# Mutations in a minibinder against an N-acetyltransferase

The target is an N-acetyltransferase from Actinomycetes.

Target sequence: MAVVDPPAVTLPTPCAPPAVPPSTRPSAVLPEARQVVLHVPEKRRYEVHVGGRRAGFTEYFESEGRRVFVHTEIGQAFSGRGLASAVVRHALEHTRTEGRRAAAICPFVSRWVAAHPEFDDVVVQRRP

Starting binder sequence: QSASSYEELARELARIFIEVYFDEYFDDEDALRLLMALFSSGPSRSKRKLAKENPDVRELFERFASGERVSREERREAVRRIFRRIRRQ

Backbone model:
Amino acid sequence: MAVVDPPAVTLPTPCAPPAVPPSTRPSAVLPEARQVVLHVPEKRRYEVHVGGRRAGFTEYFESEGRRVFVHTEIGQAFSGRGLASAVVRHALEHTRTEGRRAAAICPFVSRWVAAHPEFDDVVVQRRP
Amino acid sequence: QSASSYEELARELARIFIEVYFDEYFDDEDALRLLMALFSSGPSRSKRKLAKENPDVRELFERFASGERVSREERREAVRRIFRRIRRQ
Repeated sequence: MAVVDPPAVTLPTPCAPPAVPPSTRPSAVLPEARQVVLHVPEKRRYEVHVGGRRAGFTEYFESEGRRVFVHTEIGQAFSGRGLASAVVRHALEHTRTEGRRAAAICPFVSRWVAAHPEFDDVVVQRRP
Repeated sequence: QSASSYEELARELARIFIEVYFDEYFDDEDALRLLMALFSSGPSRSKRKLAKENPDVRELFERFASGERVSREERREAVRRIFRRIRRQ
């Protein structure tokens, strides 16, 4: 990796491998598979990776300075692990840190934000 | 012609759906339901589903694909017609 972490905000990892592997024993058993969320702006999405594999993503369009989330997808092998919630939470937190607003068209994101009013400062409340 | 070019046209049309929704149909339940359905398979795949289910969307895609110049206002009006049509059902 070019730096310790990518420039995007990363999810807290529940169990992280050593930052620098021991030089003599790289075969140490990994803890729980590392979960990382990355912002991939050239694809207009946030991706969640587990153990180095892309497990899923949430995709957006830019519209009038806001990120409009339109589709969220988690690979079937990774379903039922809270990864969709994790990638959405990270995406909204990152959008907030950039001073941008978000909107939710994706049905998953729409239901998620309704259940998480702590993101009402980020998600565009409508026009009447 | 190329898959990349067709994907760009599909994304542009999807962007216009989003723009018209927020400008003119915000909080309309039927319009939001249409948008959610259009993106259920992802924005790059939504054009084929929409065109298959809606002849006037198919016509708009065919005009784009043929290289016909369609002004931004013509694109927006076509999208308005689709939103108006779903509200009547």

All structures and binding effects here are model predictions, and experiments might show otherwise.

Design 1. Ile18→Lys/Leu35→Lys probably leaves the binder holding the target far less tightly than the starting design does. Ile18, on the binder's first helix, packs against target Phe61 and Val68, while Leu35, on the second, meets target Ile105. With the lysines, no reliable pose emerges, plausibly because burying charge against nonpolar surfaces is costly.

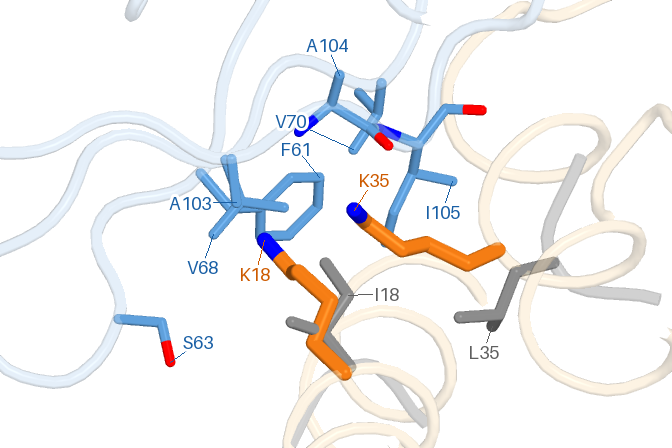
Ile18→Lys/Leu35→Lys laid onto the earlier pose near target Phe61, Val68 and Ile105, with old side chains gray, new ones orange and target residues blue. Throughout, dashed lines are the polar contacts of just the one model drawn; the text follows the consensus of the predictions, so the two can differ.

Design 2. With Ala14→Ile/Phe22→Leu, predicted association is about on par with the best design so far, which remains the start. Both mutations lie on the first helix. Ile14 keeps alanine's contact with target Phe61, while Leu22 keeps target Val68 and Ala103 but trades Arg66 for Ile105. The pose shifts, with hydrogen bonds forming to target Glu62 and Ser63 and breaking at His71, so gains and losses may cancel.

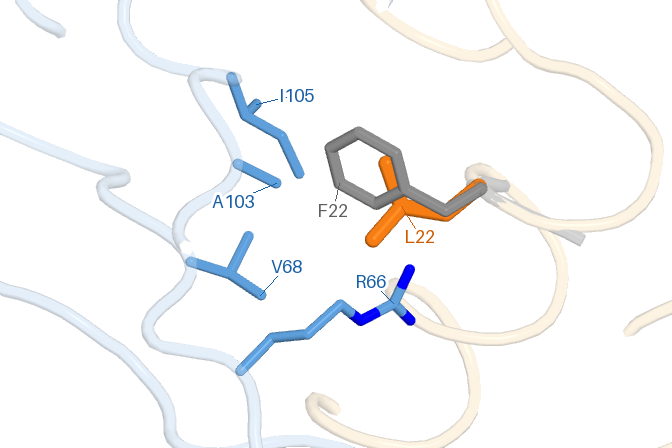
Phe22→Leu near target Arg66, Val68, Ala103 and Ile105, with the old binder laid onto the new pose.

Design 3. Comparing Phe22→Ile with the best design so far, the predicted advantage goes to the latter. The phenylalanine spans target Arg66, Val68 and Ala103, whereas isoleucine yields no dependable pose. Since leucine was tolerated alongside Ile14, shape may matter: isoleucine branches nearer the backbone.

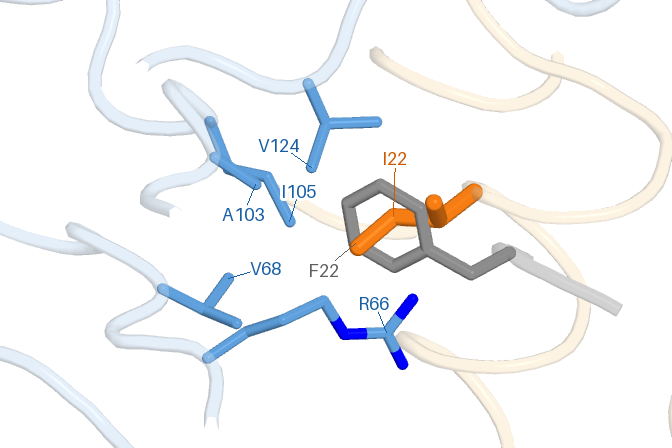
Phe22→Ile near target Arg66, Val68 and Ala103.

Design 4. For Ile18→His/Glu19→Gln, the prediction is greatly weakened binding. Binder Glu19 only grazes target Ser63, but Ile18 rests on target Phe61 and Val68, and the variant cannot be placed with confidence. A polar ring on that greasy patch is the likelier cause, though neither mutation is tested alone.

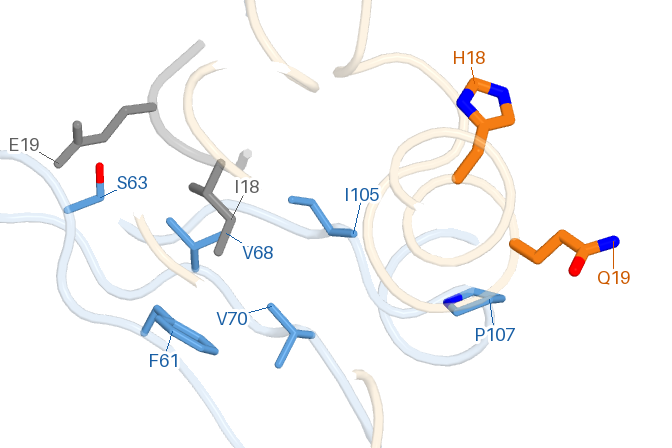
Ile18→His/Glu19→Gln laid onto the earlier pose near target Phe61, Ser63 and Val68.

Design 5. Should Arg15→Lys/Leu35→Phe be adopted, the target is expected to be held much more weakly. Arg15, on the first helix, touches target Phe61 and sits near the like charge of target Arg44. Lysine keeps that charge, and phenylalanine may be too bulky for Leu35's place against target Ile105. No clear pose is available to check either idea.

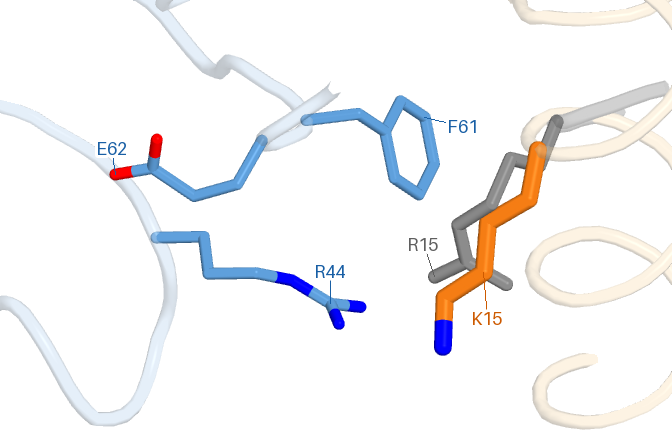
Arg15→Lys near target Arg44, Phe61 and Glu62.

Design 6. The effect of Arg15→Glu/Ser40→Ala is predicted to be favorable for binding. Glu15 still packs on target Phe61 but no longer puts a positive charge beside target Arg44, and binder Phe26 gains contact with target Val124. Position 40, on the second helix, makes no steady contact before or after. Relieved repulsion is a reasonable explanation, although alanine could also stabilize the helix. Both mutations are carried forward.

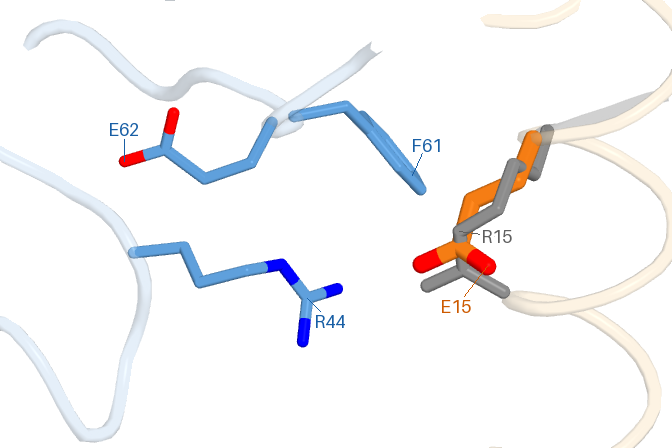
Arg15→Glu near target Arg44, Phe61 and Glu62.

Design 7. Leu35→Ala/Met36→Phe probably makes binding far looser. These neighbors on the binder's second helix both cover target Ile105, and Met36 also reaches target Pro107. The variant has no trustworthy pose. Alanine may leave a gap, while a rigid ring may not fit where flexible methionine does.

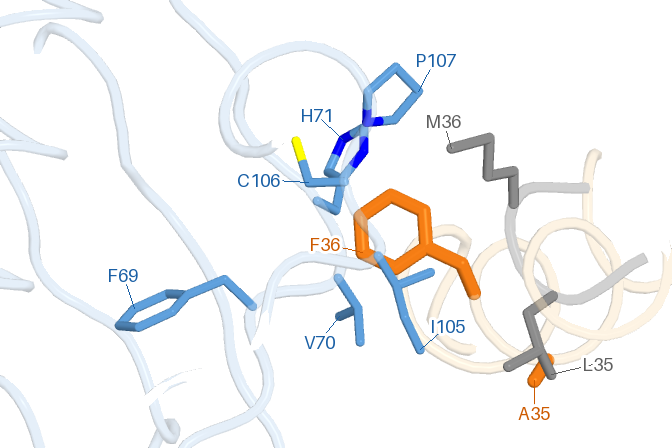
Leu35→Ala/Met36→Phe laid onto the earlier pose near target Ile105 and Pro107.

Design 8. For the binder carrying Ala14→Val, association is computed to be disfavored relative to the best design so far. Valine touches target Phe61 just as alanine does, and binder Asp27 even gains a salt bridge to target Arg126. The contacts do not explain the loss.

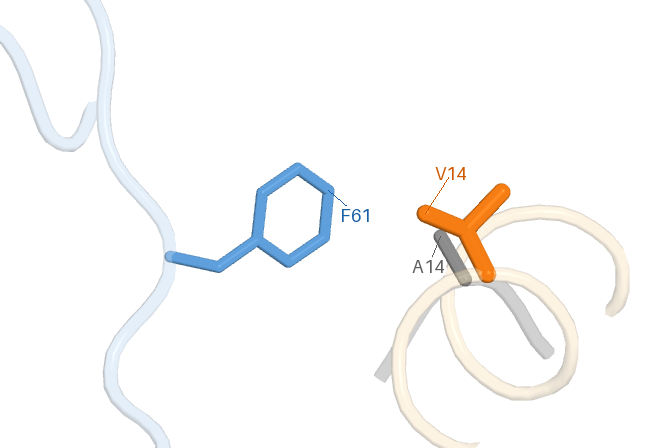
Ala14→Val beside target Phe61.

Design 9. Between Arg11→Tyr/Leu13→Val and the best design so far, the prediction favors the existing design. On the first helix, Arg11 packs against target Arg44 and Phe61, while Tyr11 keeps only Phe61. Position 13 has no steady target contact either way. Lost packing, or valine's poorer fit in helices, may outweigh removing the like charge near Arg44.

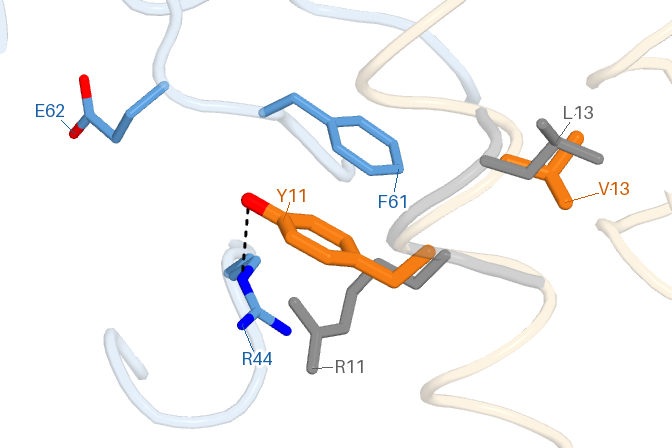
Arg11→Tyr/Leu13→Val near target Arg44 and Phe61, with the old binder laid onto the new pose.

Design 10. With Leu32→Met/Phe39→Tyr, modelled binding is sharply weakened. Binder Leu32 lies against target Ile105 and Arg126. Phe39, on the second helix, packs on target Phe61 and Val70 and makes a backbone hydrogen bond to target His71. No convincing pose remains, perhaps because tyrosine's hydroxyl finds neither room nor a partner.

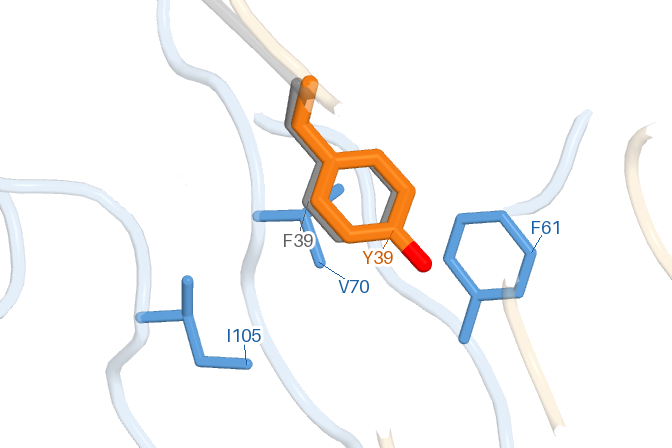
Phe39→Tyr laid onto the earlier pose near target Phe61, Val70 and Ile105.

Design 11. If Phe26→Tyr/Asp28→Gln is adopted, the predicted hold on the target becomes much weaker. Both sit in the loop after the binder's first helix, where Phe26 leans on target Val124, Gln125 and Arg126, and Asp28 has no lasting contact. The variant's placement is uncertain. The hydroxyl could disturb packing, or losing aspartate could reshape the loop.

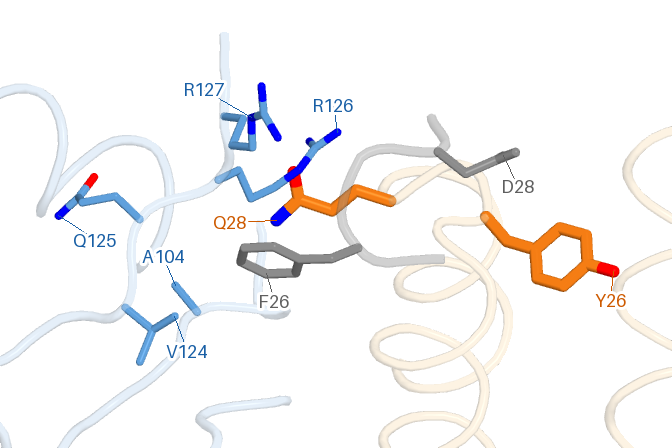
Phe26→Tyr/Asp28→Gln laid onto the earlier pose near target Val124, Gln125 and Arg126.

Design 12. Tyr21→Lys/Leu32→Thr has a strongly unfavorable computed effect on binding. Tyr21, on the first helix, just brushes target Arg126, while Leu32 packs on that residue and target Ile105. No firm pose is found. Lysine may be repelled by the arginine, and threonine offers less nonpolar surface than leucine.

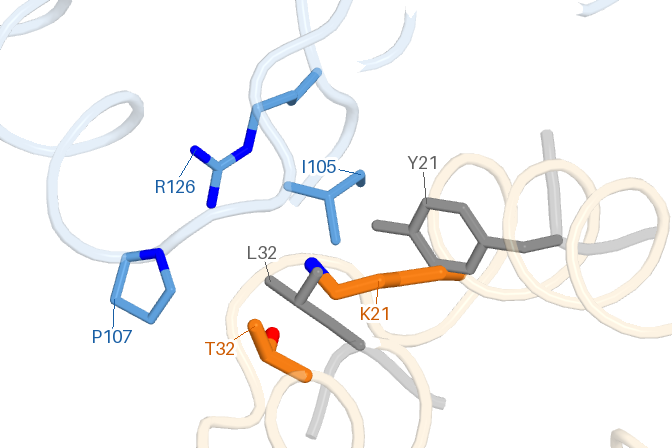
Tyr21→Lys/Leu32→Thr near target Ile105, Pro107 and Arg126.

Design 13. Ser46→Arg probably leaves the binder gripping the target more tightly. The serine, on the third helix, has no steady contact, but the longer, positive arginine forms a salt bridge with target Glu59. The pose shifts, bringing binder Pro43 onto target Phe57. Binder Arg11 leaves target Phe61, and the binder's loop loses contacts with target Val124 and Arg127. The new interactions apparently outweigh these losses, and the mutation is kept.

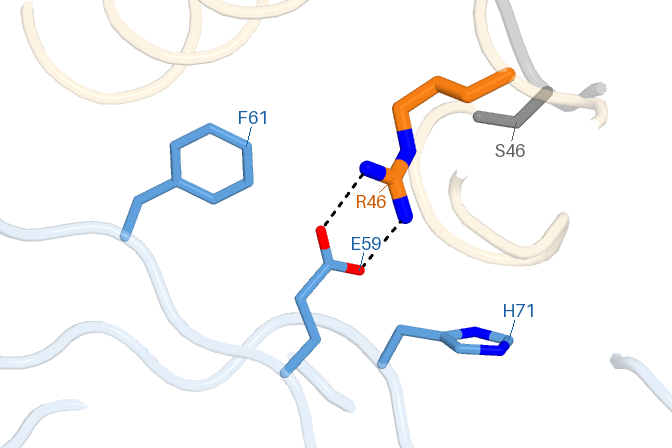
Ser46→Arg near target Glu59, Phe61 and His71, with the old binder laid onto the new pose.

Design 14. For the binder with Phe22→Leu/Ser41→Leu, predicted association falls far below the best design so far. Leu22 retains target Arg66 but loses Val68 and Ala103, while binder loop position 41 hardly meets target His71 before or after. Leu22 kept both nonpolar contacts in design 2, so its fit seems to depend on the surrounding sequence and pose. Leu41 may also contribute.

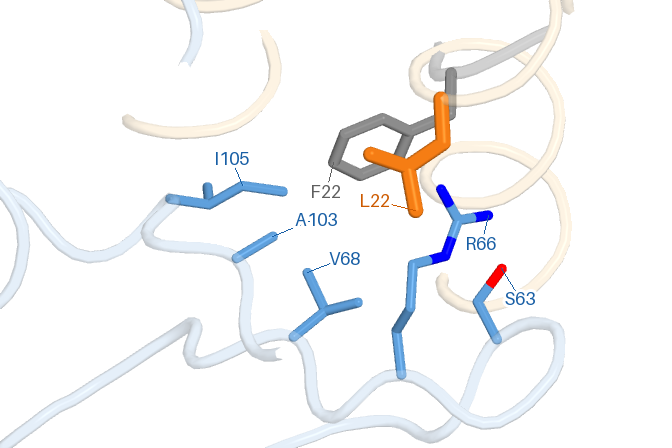
Phe22→Leu near target Arg66, Val68 and Ala103.

Design 15. Setting Phe26→Glu/Phe39→Tyr against the best design so far gives the latter a large predicted advantage. Binder Phe26 rests on target Arg126, and Phe39 on target Phe61 and Val70. Glutamate could in principle pair with the arginine, yet no credible pose appears. Tyr39 recurs from design 10, which casts suspicion on it without isolating it.

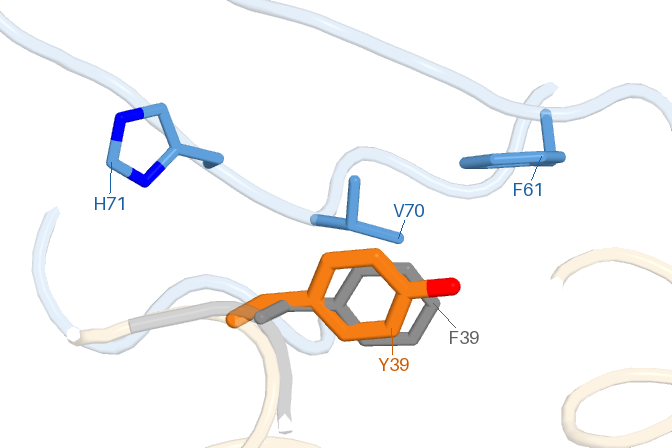
Phe39→Tyr laid onto the earlier pose near target Phe61, Val70 and His71.

Design 16. For Ala14→Gln/Met36→Gln, the prediction is improved binding. Gln14 stays against target Phe61. Gln36 preserves methionine's packing on target Ile105 and Pro107 and adds a hydrogen bond to the Ile105 backbone, while binder Tyr21 and Phe22 also gain contact with Ile105. Glutamine seems suited to position 36 because it is flexible like methionine and its polar tip finds a partner, but the credit cannot be divided between the mutations. Both are kept.

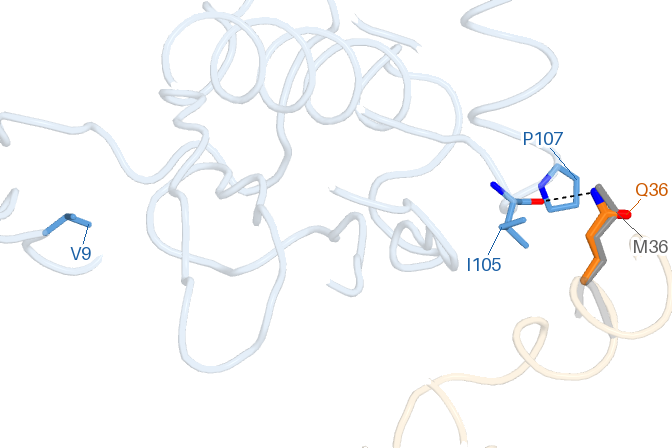
Met36→Gln near target Val9, Ile105 and Pro107.

The best design overall carries Ala14→Gln/Arg15→Glu/Met36→Gln/Ser40→Ala/Ser46→Arg. It has a confidently modelled interface and is predicted to bind far better than the start.

Final binder sequence: QSASSYEELARELQEIFIEVYFDEYFDDEDALRLLQALFASGPSRRKRKLAKENPDVRELFERFASGERVSREERREAVRRIFRRIRRQ

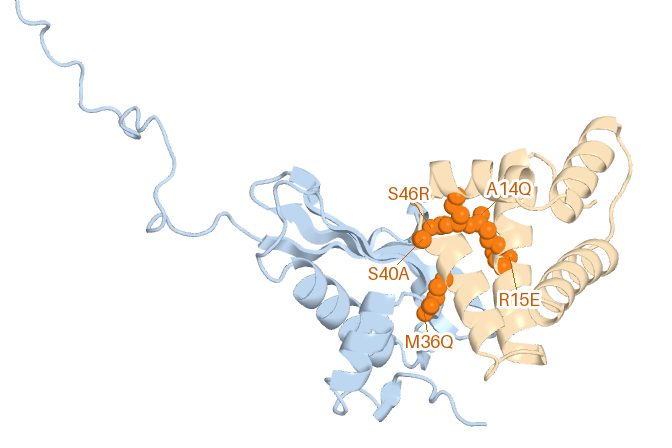
The final complex, with the target pale blue, the binder pale orange and side chains that differ from the start as orange spheres.

The predictions favor a binder that covers target Phe61, Val68, Val70, Ala103 and Ile105 with well-fitted nonpolar side chains: Ile18, Phe22, Leu35 and Phe39. They also favor keeping binder Leu32, and Phe26 against target Gln125 and Arg126. The backbones of binder Phe39 and Ala40 hydrogen-bond to target His71, and binder Pro43 rests on target Phe57.

Around this core, they favor polar groups matched to their neighbors. The clearest case is binder Arg46 opposite target Glu59. Binder Glu15 near target Arg44, Gln36 at the target's Ile105 backbone and Gln14 on target Phe61 are supported only as parts of paired changes.

They disfavor valine at binder position 14 and isoleucine at 22. With less certainty, because the mutations came in pairs, they also argue against charged or polar residues at 18, resizing or charging Leu35, a bulky ring at 36, and replacing Phe26 or Phe39, even with tyrosine.